# Nanobody variants against a galectin from Cyprinoidei

Target, a galectin from Cyprinoidei: IHLFPLQPHYTMPYKSIIYGGVQPGKVIIIQGVISPQAKRICFKLRYITGIALEYSLRFDENVVVCNTYDDGTWGKEEQCGCMPFKRGQPLQVTIFCTHQNFEFFSSGEKVNTYSHRYSNLENIDVLDIHGDVQLSFVQP

Starting nanobody (VHH), numbered sequentially along the chain: EVQLVESGGGLVQPGRSLTLSCAASGFTSSIDAMGWYRQAPGKQRELVAAINSGRTNYADSVKGRFTISRDNAKNSIYLQMNSLRPEDTALYYCAALDLEIATAYWGQGTQVTVSS

Predicted starting complex, target first:
């Protein structure tokens, strides 16, 4: 008889606390499998009244978009011209924080950067993941 | 329909206190954060104080003088403003933020004027 402990369950949407907040050198790792019919997957780094970073994979538009929601208002969208992620395939996203930028890696390759708009990095304390992905591992 | 109604503003002398109130109604979804923002003439609107699930944040200029609180039974938030200064003069707005869908709800504002 084969008994395993229950695997961690990542219920979508998924929220986790980033203990101690974000700082230069912080690494966040997300792994899973993209739905074959995925339309959107969205990674948010939130503070008490906003979204310091929304990293949005828009499969229906074939673009990756970053933005900030501050004081009840979205800023100007920044987009990459190509989509490095594919429907039905494994997803590995690493978000790395520097003094100036968030940097995004897929399978070890830097695919995007996003200059900090919300500068109080230590107040960024919630990782919030939405969309058409089955998560297997999250290191906030 | 979501409504936020502020009250408690007025004209006060420096060093005195005011309490602002904001009554919220009409919410059909959970609200992550509520807070107070202010806007002085010629300046951008700024966060004064916010509360979200027991966490609070204050602008540096008001720390130690202002206190935000929430009364869930009355669906209201309050801002206790002590040791008021002329620089606190502004239109104060109540806000409710749903960060799941990035939607903000704003009150009409209540004027606070601190002068001799």
């Amino acid at each position: 008889i084969h008994l395993f402990p229950l695997q961690p369950h990542y219920t979508m949407p998924y929220k986790s606390i980033i203990y101690g907040g974000v700082q230069p050198g912080k690494v966040i790792i997300i792994q899973g499998v993209i739905s074959p019919q995925a339309k959107r997957i969205c990674f948010k780094l939130r503070y008490i009244t906003g979204i310091a970073l929304e990293y949005s994979l828009r499969f229906d538009e074939n673009v990756v978009v970053c933005n900030t929601y501050d004081d009840g208002t979205w800023g100007k969208e920044e987009q990459c011209g190509c989509m490095p992620f594919k429907r039905g395939q494994p997803l590995q996203v690493t978000i790395f924080c520097t003094h100036q930028n968030f940097e995004f890696f897929s399978s070890g390759e830097k695919v995007n950067t996003y200059s900090h708009r919300y500068s109080n990095l230590e107040n960024i304390d919630v990782l919030d993941i939405h969309g058409d992905v089955q998560l297997s591992f999250v290191q906030p | 329909e979501v409504q936020l109604v502020e009250s408690g503003g007025g004209l006060v002398q420096p060093g005195r206190s005011l309490t602002l109130s904001c009554a919220a109604s009409g919410f059909t979804s959970s609200i992550d954060a509520m807070g107070w923002y202010r806007q002085a003439p010629g300046k951008q609107r700024e966060l004064v104080a916010a509360i979200n699930s027991g966490r609070t944040n204050y602008a540096d200029s008001v720390k130690g003088r202002f206190t935000i609180s929430r009364d869930n039974a009355k669906n209201s938030i309050y801002l206790q403003m002590n040791s008021l200064r002329p620089e606190d003069t502004a239109l104060y707005y109540c806000a409710a933020l749903d960060l799941e869908i990035a939607t903000a709800y704003w009150g009409q504002g209540t004027q606070v004027t601190v002068s001799s």

Every structure and binding outcome described here was predicted by computation rather than measured.

1. L99R, in CDR3, was predicted to weaken binding greatly, so the starting design remained the reference. The leucine had rested against target R46, T49, G50 and Y69, with its backbone hydrogen-bonded to target K44. With arginine, the nanobody could not be placed reliably. A long, positive side chain probably suited this site poorly, especially beside the target's own R46.

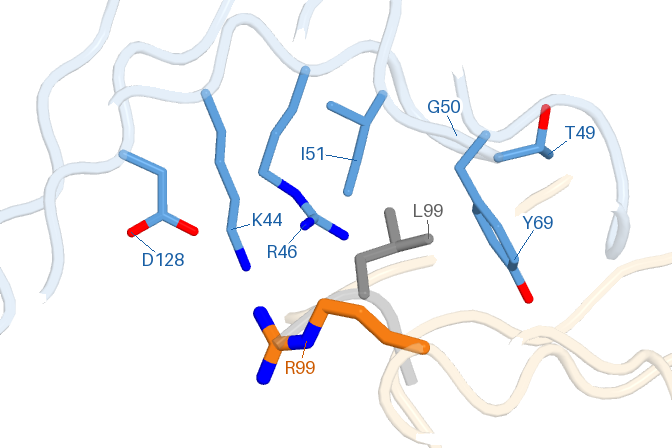
L99R near target R46, T49, G50 and Y69, with the old side chain in gray, the new one in orange and target residues in blue. Each close-up shows one of several predicted models, with close polar atoms joined by dashes; the text goes by what most predictions agree on, which may be fewer bonds.

2. With E100D, also in CDR3, computed binding went up, and this variant became the reference. Aspartate kept the salt bridges to target K15 and R46 and the backbone hydrogen bond to K44, and still lay near the like charge of D128. A hydrogen bond to target H130 gave way to a packing contact. The shorter acid may have fitted more comfortably, though such similar contacts did not clearly explain the gain.

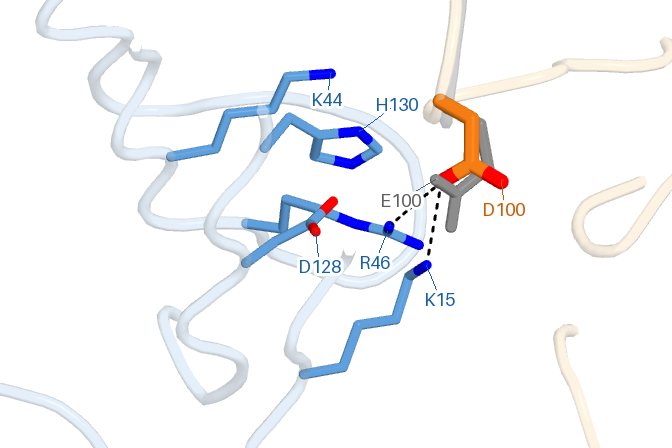
E100D among target K15, K44, R46, D128 and H130.

3. G54R, in CDR2, was predicted to strengthen binding and joined E100D in the reference. Glycine had made no lasting contact, whereas arginine lay against target I17 and formed a salt bridge with target D125. Its long stem and charged tip seemed well matched to a nonpolar residue beside an acid. Elsewhere, binder A33 came into contact with target I48, while binder N52 lost its hydrogen bond to that residue's backbone.

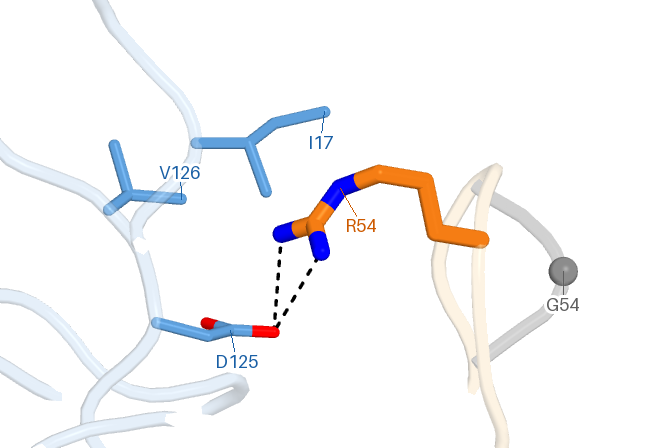
G54R beside target I17, D125 and V126, with the old binder overlaid on the new pose.

4. T56A, in CDR2, left computed binding essentially unchanged and was not kept. Threonine had only grazed target I48, so there was probably little to lose when alanine made no consistent contact. Binder R55 gained a hydrogen bond to the backbone of target N123, without evident benefit.

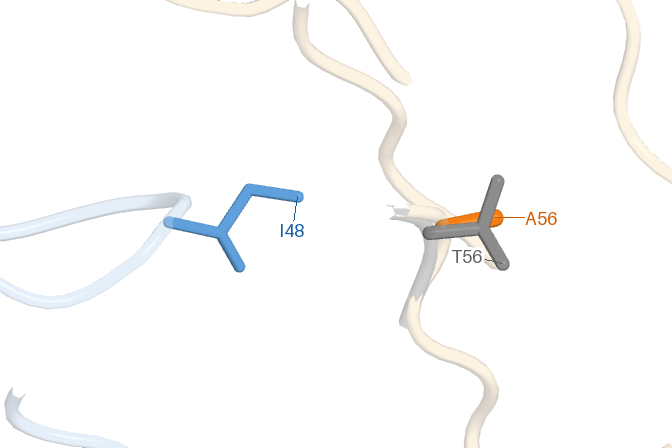
T56A shown with target I48.

5. Computed binding went down with D100I, and the reference kept its aspartate. Isoleucine preserved the backbone hydrogen bond to target K44 and the contact with H130, but could not form the salt bridges to K15 and R46. Pairing with those basic target residues apparently mattered more than relieving any repulsion from target D128.

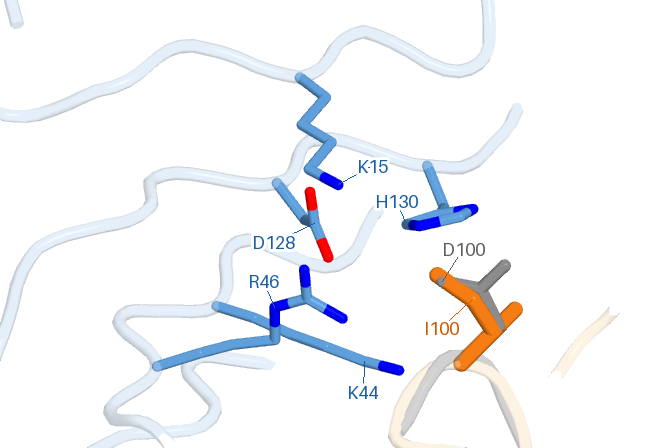
D100I among target K15, K44, R46, D128 and H130.

6. N52Y, in CDR2, was predicted to weaken binding sharply and was set aside. Tyrosine touched target I48 as asparagine had, but other contacts disappeared: binder A33 with target I48, the salt bridge from binder R54 to target D125, and binder D100 with target H130. Losses across all the CDRs suggested that the bulky ring had disturbed the seating of the whole nanobody.

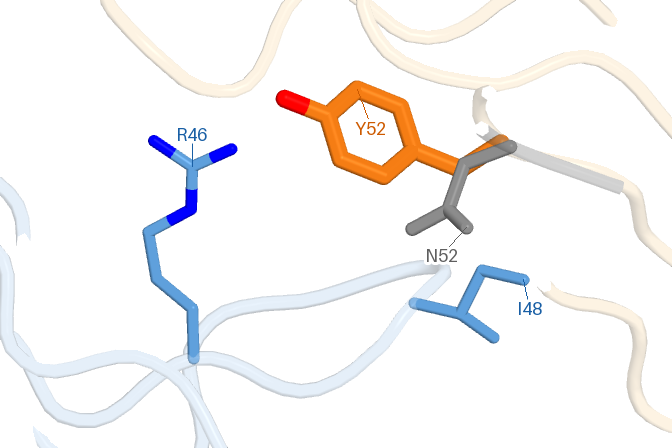
N52Y beside target R46 and I48.

7. N52E lowered computed binding, leaving the reference as it was. Glutamate still lay against target I48, so the contacts alone did not account for the drop. A longer, charged side chain may have been costly next to this nonpolar residue. Together with the tyrosine result, this suggested little tolerance for anything larger than asparagine.

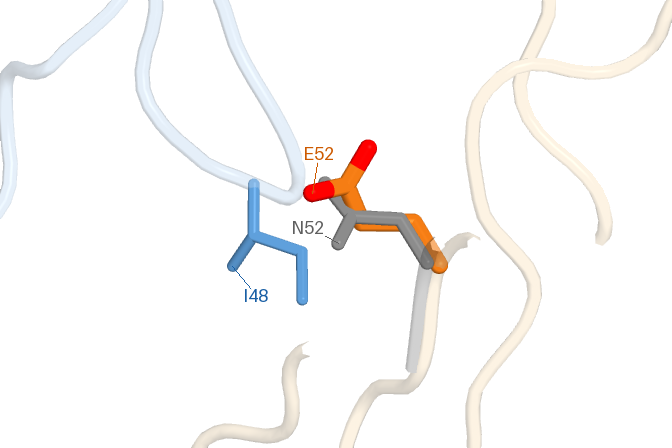
N52E next to target I48.

8. N52S+L99Y, spanning CDR2 and CDR3, sent computed binding far down and was not carried forward. No dependable pose emerged, so neither new side chain could be assigned contacts. Tyrosine may have been too large for the leucine's site among target R46, T49, G50 and Y69, or serine may have covered target I48 less well. Neither mutation was tested alone.

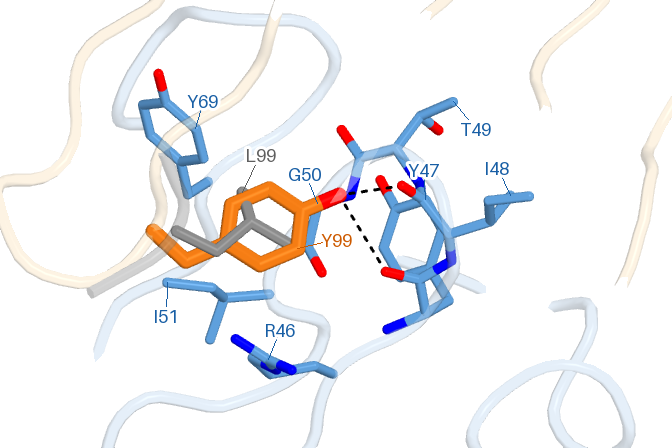
L99Y with the target stretch from R46 to I51 and target Y69.

9. The CDR2 pair R54E+T56I was predicted to weaken binding, and the reference stood. Neither new residue held a steady contact, and the arginine's interactions with target I17 and D125 were gone. Putting an acid near target D125 was the likelier cause, since binder T56 had only brushed target I48, but the variant did not separate the two mutations.

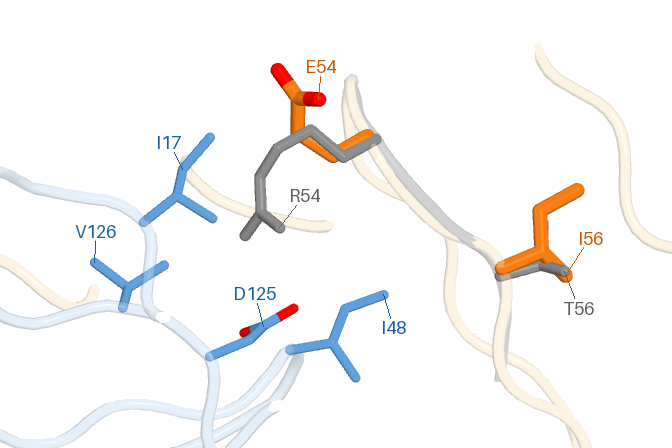
R54E+T56I with target I17, I48, D125 and V126.

10. A102L, in CDR3, caused a large fall in computed binding and was dropped. Leucine retained the alanine's backbone hydrogen bond to target Y69 and its contacts with Y69 and W74. However, binder L99 and D100 both lost their backbone hydrogen bonds to target K44, and D100 came away from target H130. Extra bulk against the aromatic rings probably pushed the preceding part of the loop out of position.

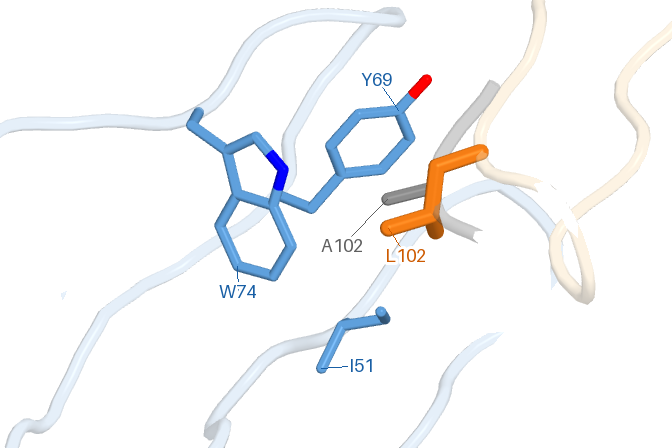
A102L beside target I51, Y69 and W74.

11. T56M made no appreciable difference to predicted binding, so threonine stayed. Despite its length, methionine merely skimmed target I48, as threonine had. Binder R55 again picked up a hydrogen bond to the backbone of target N123. With both a smaller and a longer side chain tolerated, binder position 56 appeared peripheral.

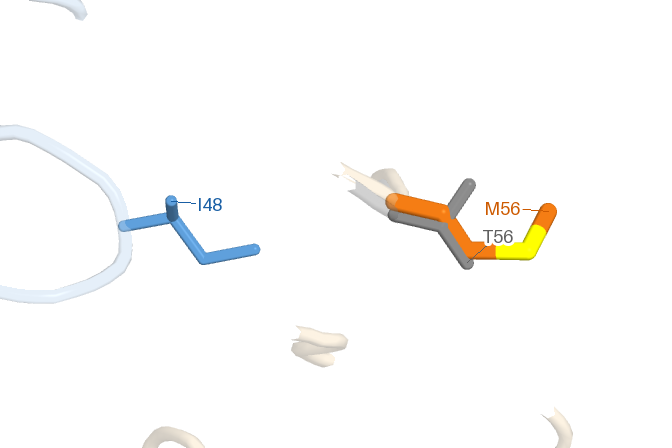
T56M shown with target I48.

12. N52Y+A102T was predicted to weaken binding severely, and neither mutation was retained. In the reference, binder N52 had met target I48 and binder A102 had met target Y69 and W74, but the variant gave no trustworthy pose for comparison. N52Y had already been very damaging alone and could have sufficed here, which left the effect of the branched threonine uncertain.

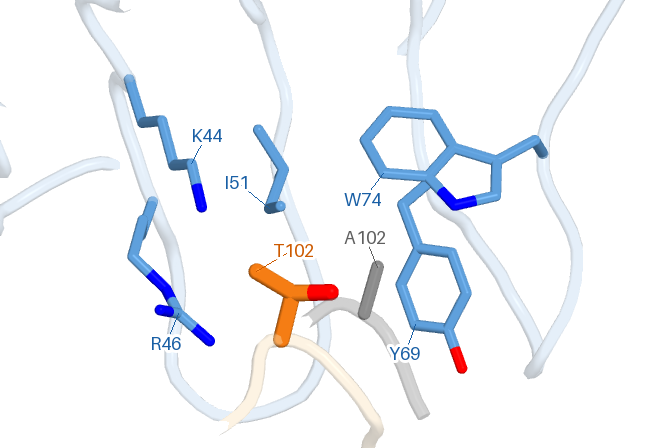
A102T with target K44, R46, I51, Y69 and W74.

13. Computed binding held about level with A104V, in CDR3, and the reference was unchanged. Valine kept the backbone hydrogen bond to target Y69 and added packing against Y69 and G72. The extra contact brought no clear return, suggesting that this position contributed mainly through its backbone.

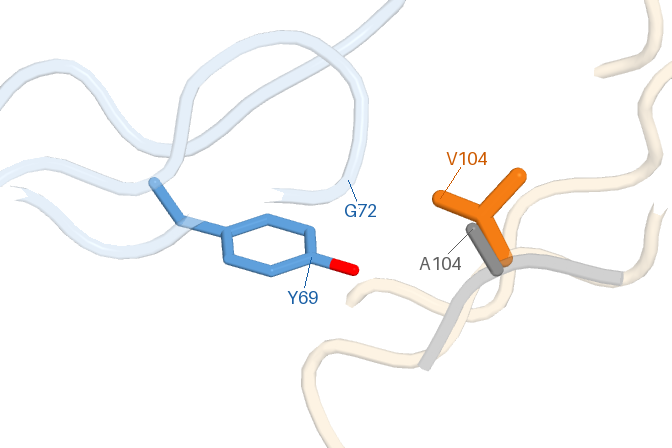
A104V beside target Y69 and G72.

14. With R54V+A104Q, computed binding went down steeply, and the pair was discarded. Valine still reached target I17 but could not form the salt bridge to D125. Glutamine hydrogen-bonded to target D71 and touched G72, but the backbone hydrogen bond to Y69 was lost. A new hydrogen bond from binder R55 to the backbone of target E122, and contact between binder L99 and target I51, did not compensate. Either lost interaction, or both, could have been responsible.

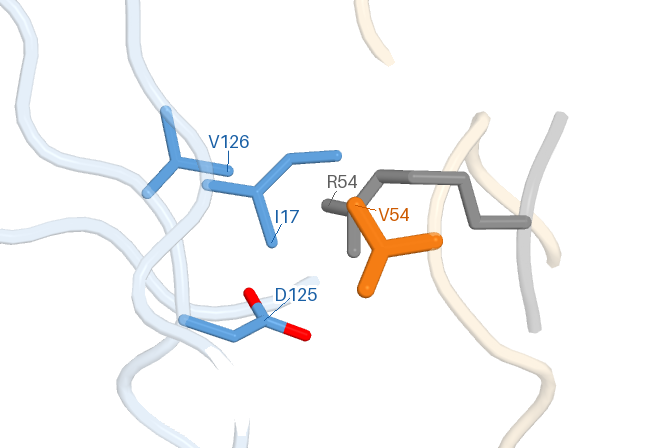
R54V near target I17, D125 and V126.

15. N57Y+L97F, in CDR2 and CDR3 respectively, was predicted to strengthen binding, and both mutations entered the reference. The partners stayed the same, with binder Y57 against target I48 and binder F97 against target T49. Binder R55 also gained contact with target I48 and a hydrogen bond to the backbone of target N123. The aromatic rings may have covered this target loop more fully, though neither could be credited individually.

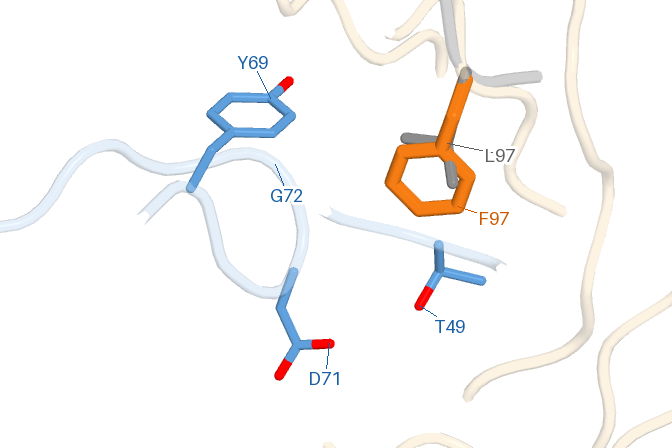
L97F with target T49, Y69, D71 and G72.

16. L99R+T103I, both in CDR3, put computed binding far below that of the reference and was not adopted. Arginine lost the leucine's packing, and its backbone bonded to target R46 instead of K44. Isoleucine, like threonine, scarcely met target Y69. Binder F97 now touched target Y69 and binder I101 touched target G50 and I51, but binder Y57 left target I48, and the hydrogen bonds from binder Y37 to target D71 and from the binder D100 backbone to target K44 disappeared. Given its earlier effect alone, L99R probably drove this rearrangement.

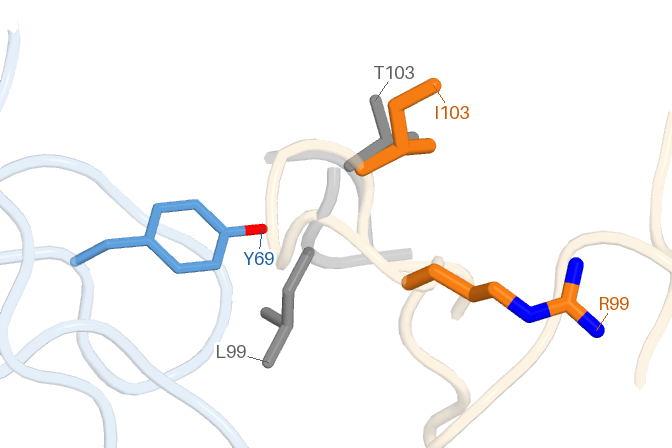
L99R+T103I near target Y69, with the old binder overlaid on the new pose.

The best design overall was variant 15, carrying G54R+N57Y+L97F+E100D. Its interface was modelled with confidence, and it was predicted to bind much more strongly than the starting nanobody.

Final sequence: EVQLVESGGGLVQPGRSLTLSCAASGFTSSIDAMGWYRQAPGKQRELVAAINSRRTYYADSVKGRFTISRDNAKNSIYLQMNSLRPEDTALYYCAAFDLDIATAYWGQGTQVTVSS

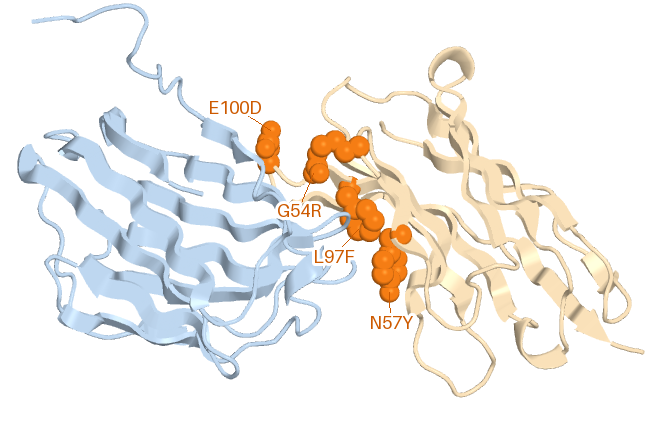
The whole final complex, with the target in pale blue, the binder in pale orange and the side chains that differ from the start as orange spheres.

The predictions favored a binder that matched the target's charges and covered its I48 and T49 loop. An acid at binder position 100, preferably aspartate, paired with target K15 and R46, and binder D32 also engaged R46. Arginine at binder position 54 lay against target I17 and joined binder R55 in pairing with target D125. Binder A33, A50, N52 and Y57 gathered around target I48, while binder L47 and F97 met target T49, with the aromatics at 57 and 97 favored as a pair. Framework Y37 added a hydrogen bond to target D71.

In CDR3, the models favored leucine at 99 and a small alanine at 102, with the loop's backbone hydrogen bonds to target K44 and Y69 intact. Binder position 56 tolerated alanine or methionine, and 104 tolerated valine, without gain. The mutations to avoid, as far as the predictions went, were arginine at 99, a larger residue at 52, leucine's bulk at 102, and those that removed the salt bridge partners at 100 or, probably, 54.